# A nanobody against a tomato B3 domain

A tryptophan, set in a short helical stretch between an arginine and an asparagine, is the landmark of the site we will look at. It belongs to our target, a TF-B3 domain-containing protein from Solanum lycopersicum, the tomato.

The target sequence: GRRKAITCKVRNVHDKYGADIFRSGRATQPKNPYFVAKMRAKMRNQLYVPIDVVRDYKLELPPTMIIRDSVGREFETKVNKWSNGTTWLVGGWRNLCRWNLVEKDDRCICEFVRGKCGRVLYLQIQVLYEGSNSHRNNK

The starting nanobody: EVQLVESGGGLVQAGGSLRLSCVASGITVGSAKLAWYRQPPGNERDWVATIGSSSIYYADSVKGRFTVSRDNAKNTLYLQMNSLEPEDTATYYCWDLVNKIWGQGTLVTVSS

Backbone model:
């Protein structure tokens, strides 16, 4: 039988918060494994890493990893794995959010940049600002 | 088109004060998400402060000494720098977080 139809690409329409961004050209869809997070107020303290992204791309997430913002600043972040199978980034994530003024309803494109043997070298973050100043100009 | 132009840098004695300006065009400073960064000689750009419509965050190294403010009538972002130390010597940049635009920078030199 064919198993080609079972290969689910996480960049497809299953990307709940990214489809309109990529279709409109506001950002380029990453070629590396990625997810798009839509920020709620509490998410500035910790970032959920979707389990299907980890599983489907066979990502190896170390206990501590680097996240990088759009100006190249790096933040050391702890990877917490909970008993319910969920993975969360904490510590450095909060600092990245402060430095980049990540607020409610902003979206973050989170791209896993990998080295050899699938080991994640860092998570590249691009913030897409929603809200007043992203659609407001000087009028 | 968004443009950011910094000014106000110069030579100052330790303990002194300077006010930097970032004049913006193409955005409304009063509602914009903006930041100050600095690049010490031979080093990476370091975050100084971030200001949005209701939030201001400062790097630990400048808290209590630096204050960010804005003048909406002049469409200008300010960085008031007090109690300057030689370690504050850097080129200071204004950054538009949304449009990803840097200014050209203004040099601050703090002599001991």
């Amino acid at each position: 039988g064919r198993r080609k139809a079972i290969t689910c690409k996480v960049r497809n329409v299953h990307d709940k918060y990214g489809a309109d961004i990529f279709r409109s050209g506001r950002a380029t869809q990453p070629k590396n494994p990625y997810f798009v997070a839509k920020m709620r107020a509490k998410m500035r303290n910790q970032l959920y890493v979707p389990i299907d992204v980890v599983r489907d791309y066979k990502l190896e997430l170390p206990p501590t990893m680097i996240i990088r913002d759009s100006v190249g600043r790096e933040f050391e972040t702890k990877v917490n794995k909970w008993s319910n199978g969920t993975t969360w980034l904490v510590g450095g994530w909060r600092n990245l959010c402060r430095w980049n003024l990540v607020e409610k309803d902003d979206r973050c494109i989170c791209e896993f940049v990998r080295g050899k043997c699938g080991r994640v070298l860092y998570l590249q973050i691009q913030v897409l600002y929603e809200g007043s100043n992203s659609h407001r100009n000087n009028k | 088109e968004v443009q950011l132009v910094e000014s106000g840098g110069g030579l100052v004695q330790a303990g002194g004060s300077l006010r930097l300006s970032c004049v913006a065009s193409g955005i409304t400073v009063g509602s914009a998400k903006l930041a100050w960064y600095r690049q010490p000689p031979g080093n990476e750009r370091d975050w100084v402060a971030t200001i949005g419509s209701s939030s201001i965050y400062y790097a630990d190294s400048v808290k209590g000494r630096f204050t960010v403010s804005r003048d909406n009538a002049k469409n200008t972002l300010y960085l008031q720098m007090n109690s300057l130390e030689p370690e504050d010597t850097a080129t200071y940049y204004c950054w538009d977080l949304v449009n990803k635009i840097w200014g050209q920078g203004t040099l601050v030199t703090v002599s001991s």

The structures and the changes in binding all came from computation, with nothing measured at the bench. Numbering runs sequentially along each chain, without an antibody scheme.

That tryptophan is target W99, and in the starting model the binder's W47 rested against it. Nearby lay target L101, E103 and Y129, while the binder's Y37 and W95 met target V71. Each step mutated the baseline, meaning the best design so far, and was judged against it.

## 1. T50D

We began in CDR2, where the binder's T50 hydrogen-bonded to the backbone of target W99 and leaned on L101. Introducing T50D lowered the predicted affinity. The aspartate formed a salt bridge with target R73 but gave up both earlier contacts. The new charge pair apparently could not repay that loss.

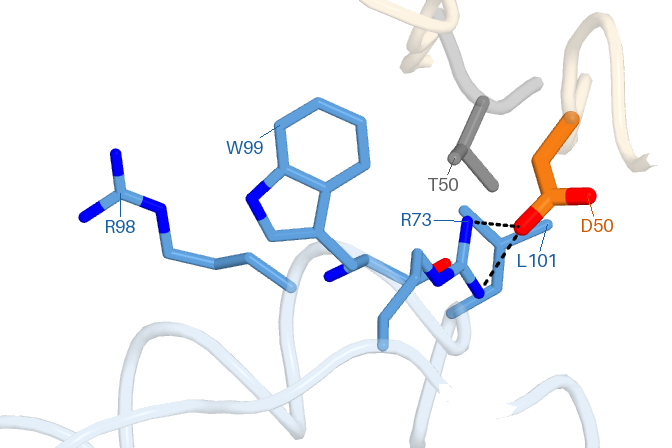
T50D near target R73, R98, W99 and L101, with the old side chain gray, the new one orange and target residues blue. The close-ups each come from a single predicted structure, whose polar contacts are dashed; the discussion ignores those that don't recur across predictions.

## 2. V98I

In CDR3, the binder's V98 lay against target Y129, N133 and S134. With V98I, the modelled binder performed much like the baseline. Isoleucine kept only Y129. Elsewhere, binder Y57 gained a hydrogen bond to target R44 while T50 lost its own, so gains and losses may have cancelled. We kept valine.

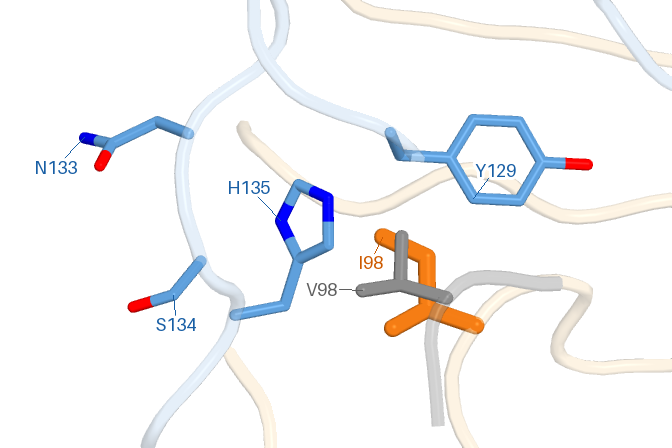
V98I with target Y129, N133, S134 and H135.

## 3. S54K+K100R

The binder's S54, in CDR2, had no lasting target contact, and its K100, in CDR3, only grazed target S70 and V127. With S54K+K100R, predicted binding improved, and this became the baseline. K54 still found no steady partner, and R100 brushed target S70 and Q126. The pose shifted, however, bringing binder L97 against target L101. That closer hydrophobic fit may have helped, though neither mutation can be credited alone.

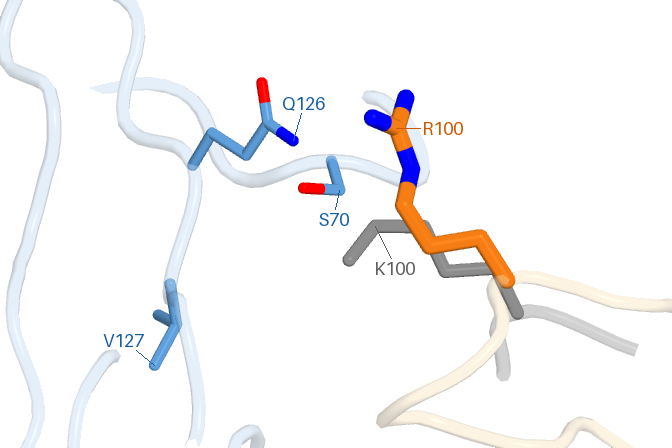
K100R with target S70, Q126 and V127.

## 4. L97I

The binder's L97, in CDR3, now sat against target N100, L101 and Y129. L97I, compared with the baseline, was predicted to reduce affinity. Isoleucine lost L101, binder Y37 and W102 came away from target V71, and T50 moved its hydrogen bond from the backbone of target W99 to that of R98. Branching nearer the main chain probably changed how the binder was seated.

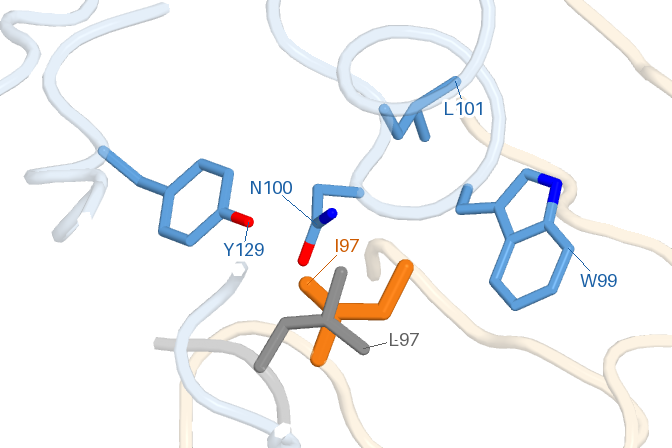
L97I with target W99, N100, L101 and Y129.

## 5. T50S

Back in CDR2, binder T50 still held the target's W99 backbone and touched L101. Introducing T50S raised the predicted affinity, and we carried it forward. Serine preserved both contacts, and binder K33 gained a hydrogen bond to the backbone of target L101. Unlike aspartate, serine kept the hydroxyl, and shedding threonine's methyl group plausibly let the surfaces settle closer.

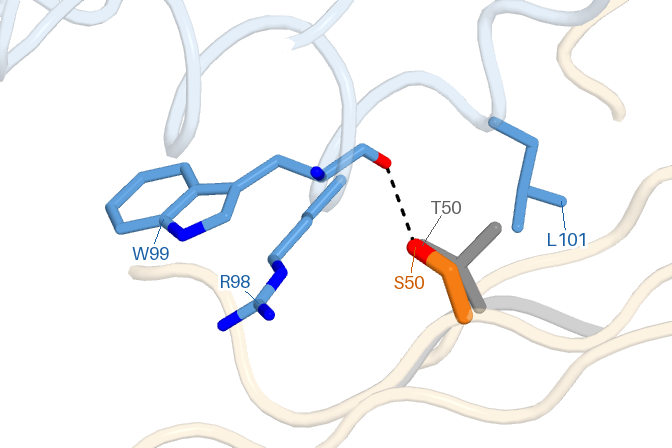
T50S with target R98, W99 and L101.

## 6. S31T

The binder's S31, in CDR1, had no consistent hold on the target. S31T performed about as well as the baseline in the prediction. Threonine just reached target S132, probably too lightly to matter, and serine stayed.

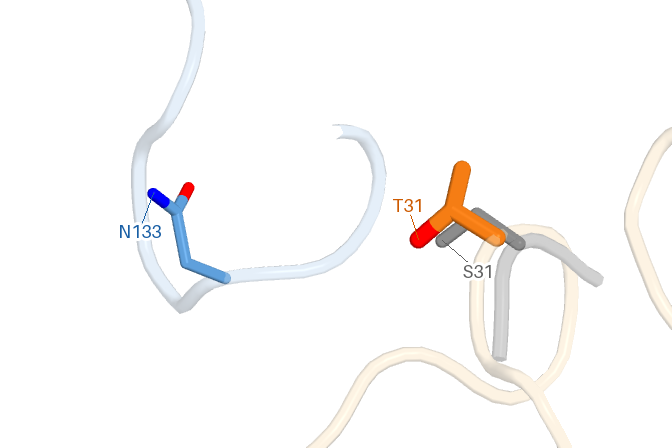
S31T near target N133.

## 7. L97Q+N99S

In CDR3, binder L97 nestled against target N100, L101 and Y129, while binder N99 skimmed target S134. With L97Q+N99S, predicted binding deteriorated sharply. No reliable pose emerged, so there were no new contacts to read. A polar amide may suit that largely hydrophobic patch poorly, but this pair could not separate the two effects.

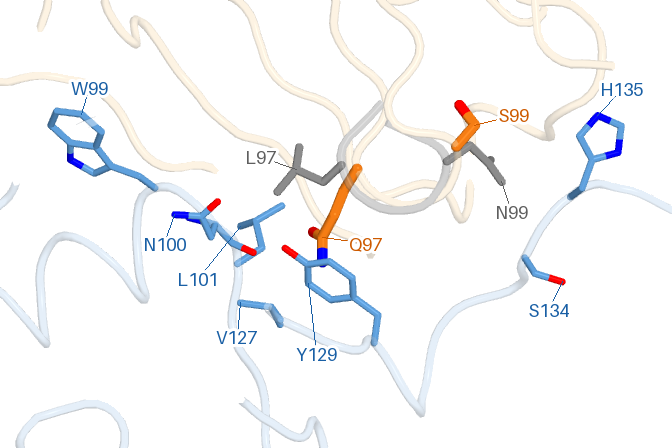
L97Q+N99S laid onto the earlier design's pose, with target residues including N100, L101, Y129 and S134.

## 8. K33Q

The binder's K33, in CDR1, lay along target L101 and Y129, hydrogen-bonded to the L101 backbone and formed a salt bridge with E103. K33Q was predicted to reduce affinity greatly, and the model could not place the binder with confidence. Glutamine can donate hydrogen bonds, but it is shorter and uncharged, so the loss of the E103 salt bridge was a likely cause.

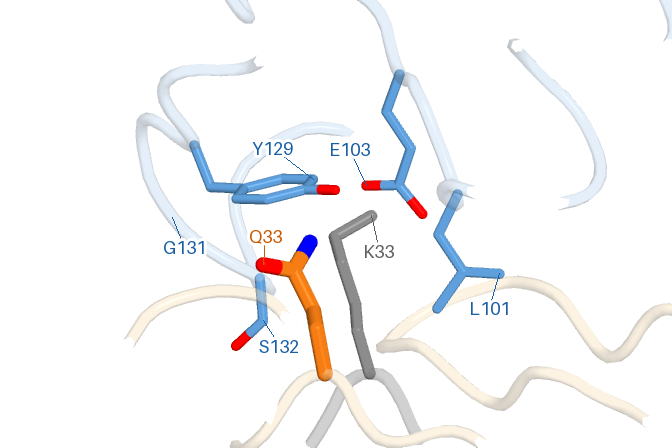
K33Q with target L101, E103, Y129, G131 and S132.

## 9. K33S

We stayed with binder K33 and its contacts to target L101, Y129 and E103. Introducing K33S lowered the predicted affinity steeply, again leaving no trustworthy pose. Serine offers neither the charge nor the long carbon chain. Taken with glutamine, this suggested that the site needed lysine's combination of reach and positive charge.

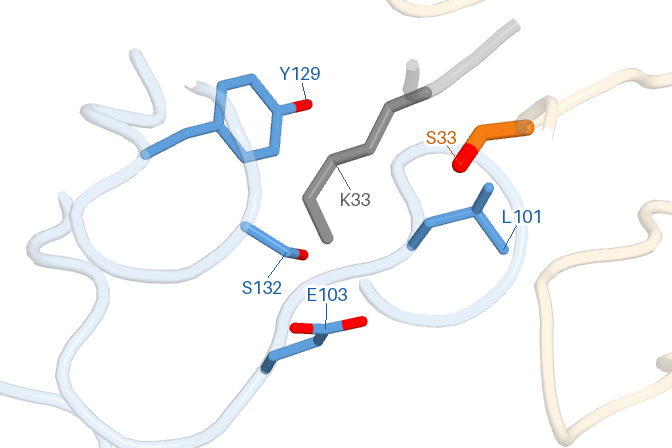
K33S with target L101, E103, Y129 and S132.

## 10. L97I

L97I came up again, now alongside S50, with the leucine still touching target N100, L101 and Y129. The modelled binder underperformed the baseline. Isoleucine retained all those partners this time, yet binder Y37 and W102 again lost target V71. That repeated loss hinted that the shape of residue 97 affected packing across the interface.

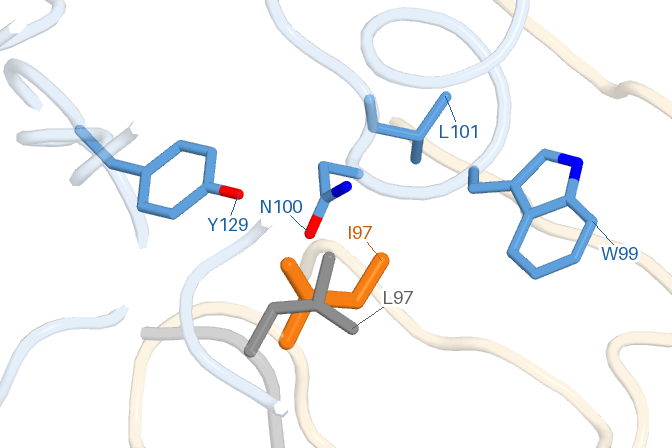
L97I in the S50 background, with target W99, N100, L101 and Y129.

## 11. S55K

The binder's S55, in CDR2, made only glancing contact with target L101 and E103. With S55K, predicted binding improved, giving us a new baseline. The lysine merely brushed L101, so the contacts did not explain the gain. A longer-range attraction to E103 was conceivable, but no salt bridge appeared.

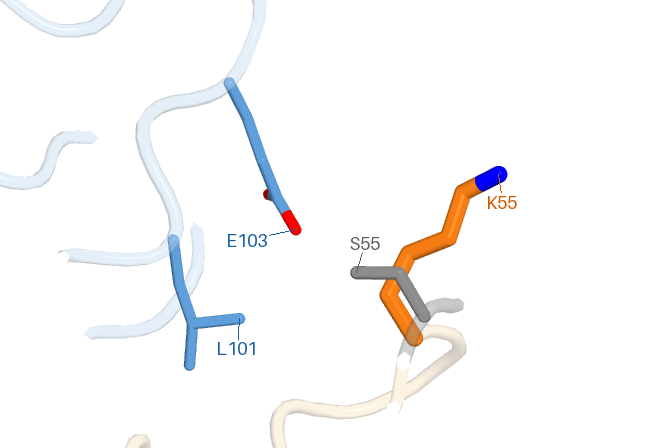
S55K with target L101 and E103.

## 12. S50T+I51V

Binder S50 bonded to the target's W99 backbone and touched L101, which its neighbour I51 just reached. S50T+I51V, compared with the baseline, was predicted to weaken binding. Threonine kept serine's contacts and added packing against W99, and valine still grazed L101. But binder K33 lost its backbone hydrogen bond, and L97 slipped off target L101. This fitted the idea of a crowding methyl group from step 5, although I51V may have contributed.

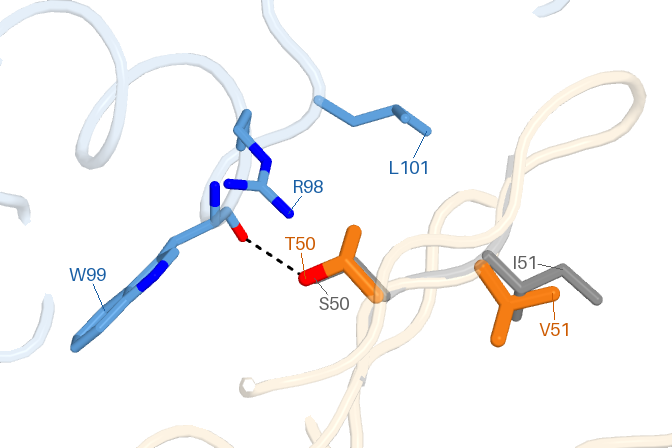
S50T+I51V with target R98, W99 and L101.

## 13. Y57R+L97I

In CDR2, binder Y57 rested on target R98 and L101, while L97 held its usual patch of N100, L101 and Y129. Introducing Y57R+L97I lowered the predicted affinity by a wide margin. The new arginine put a positive charge close to target R98, and isoleucine lost N100. L97I alone had cost less in earlier backgrounds, so repulsion and the missing aromatic ring probably added to the damage.

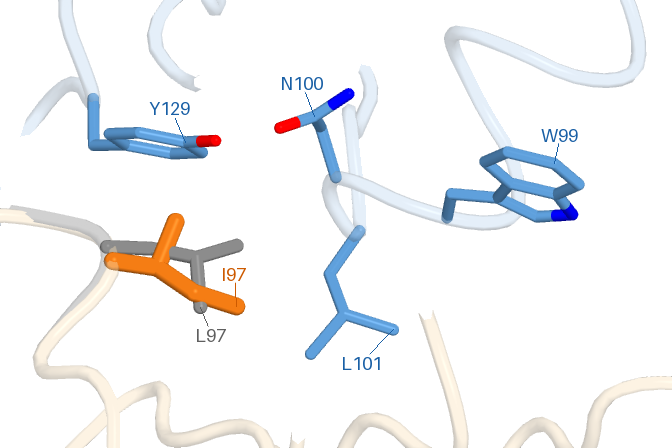
L97I, one mutation of the pair, with target W99, N100, L101 and Y129.

## 14. S31T+R100K

By now binder S31 grazed target S132, and binder R100 lay against target Q126. S31T+R100K was computed to perform about like the baseline, which we kept. Threonine made no steady contact, and lysine lightly touched target S70, Q126 and V127. Since S31T alone had changed little, either basic residue seemed acceptable at position 100.

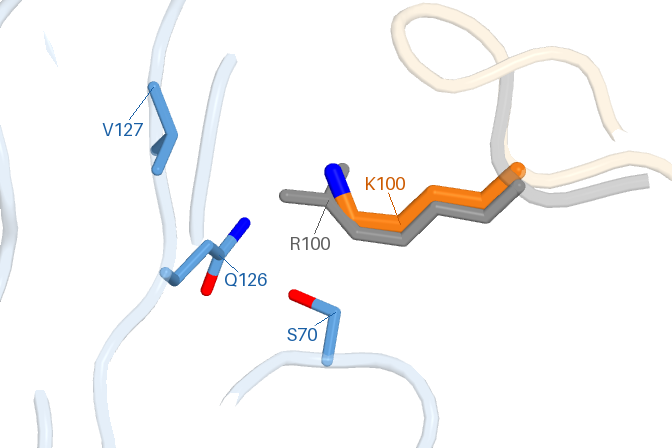
R100K with target S70, Q126 and V127.

## 15. L97R+V98Y

These CDR3 neighbours shared target Y129, with binder L97 also covering target N100 and L101. With L97R+V98Y, predicted binding deteriorated severely, and no dependable pose was found. A charge against the hydrophobic patch, the bulk of tyrosine, or both could have been responsible.

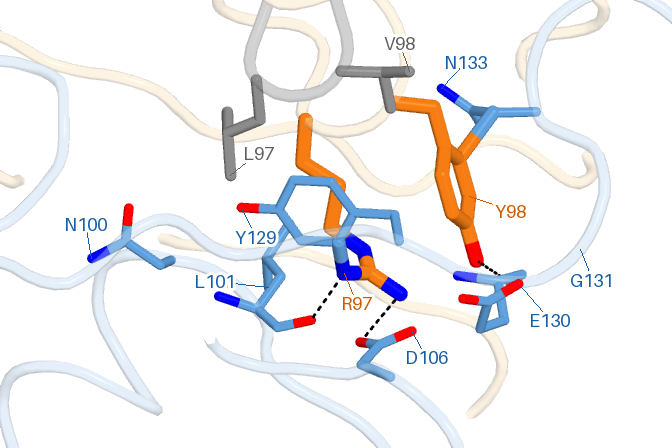
L97R+V98Y with target residues including N100, L101, D106 and Y129.

## 16. S31Q+L34I

In CDR1, binder S31 and L34 made only faint contact, with target S132 and L101 respectively. S31Q+L34I was predicted to leave affinity roughly unchanged, so the baseline stood. Glutamine brushed target S132, N133, H135 and R136, while isoleucine had no steady partner. Such light touches along the target's tail apparently added little.

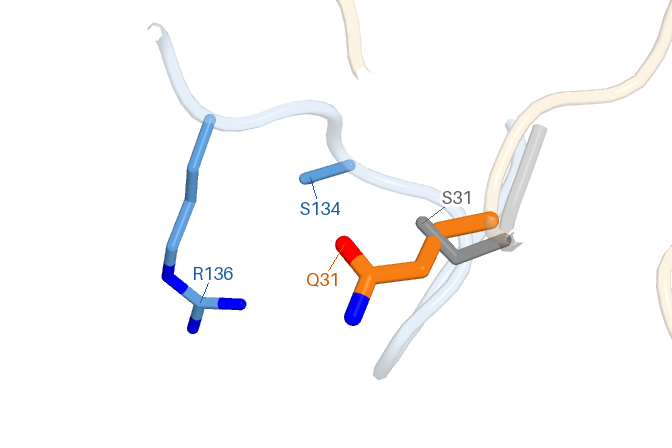
S31Q with target S134 and R136.

## 17. L97N

Binder L97 still spanned target N100, L101 and Y129. Introducing L97N lowered the predicted affinity drastically. Asparagine kept only Y129. It branches at the same carbon as leucine but is polar, so the patch seemed to need hydrophobic character as well as the shape that isoleucine had failed to match.

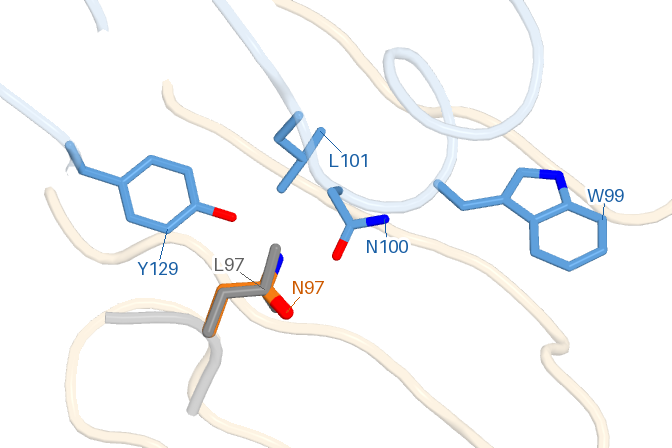
L97N with target W99, N100, L101 and Y129.

## What this target wants

The best design was the baseline from step 11, carrying T50S+S54K+S55K+K100R. Its predicted binding was far better than the start's, and its interface was modelled with confidence.

The final sequence: EVQLVESGGGLVQAGGSLRLSCVASGITVGSAKLAWYRQPPGNERDWVASIGSKKIYYADSVKGRFTVSRDNAKNTLYLQMNSLEPEDTATYYCWDLVNRIWGQGTLVTVSS

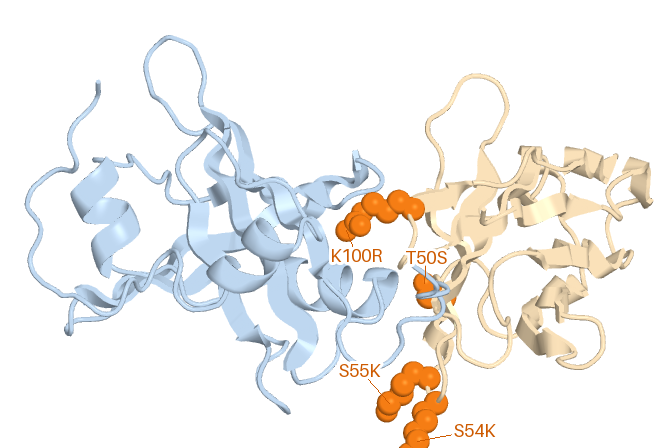
The whole final complex, with the target pale blue, the binder pale orange and side chains that differ from the start as orange spheres.

The predictions favored a binder gathered around target L101 and Y129. They preferred lysine at binder position 33, lying along both residues and pairing with E103, and leucine at 97, covering both together with N100. At 50 they favored serine, a small hydroxyl-bearing residue bonded to the target's W99 backbone. Tyrosine at 57 lay against target R98 and L101, and either valine or isoleucine at 98 served for Y129.

Around that core, binder W47 met target W99, binder Y37, W95 and W102 surrounded target V71, and binder D46 paired with target R73, though none of these binder positions was varied. At the rim, lysine at 55 was favored for unclear reasons, K54 and R100 helped as a pair, and position 31 was tolerant.

The models argued against shorter, neutral residues at binder position 33, polar or beta-branched ones at 97, an acid at 50, and probably a positive charge at 57, facing target R98.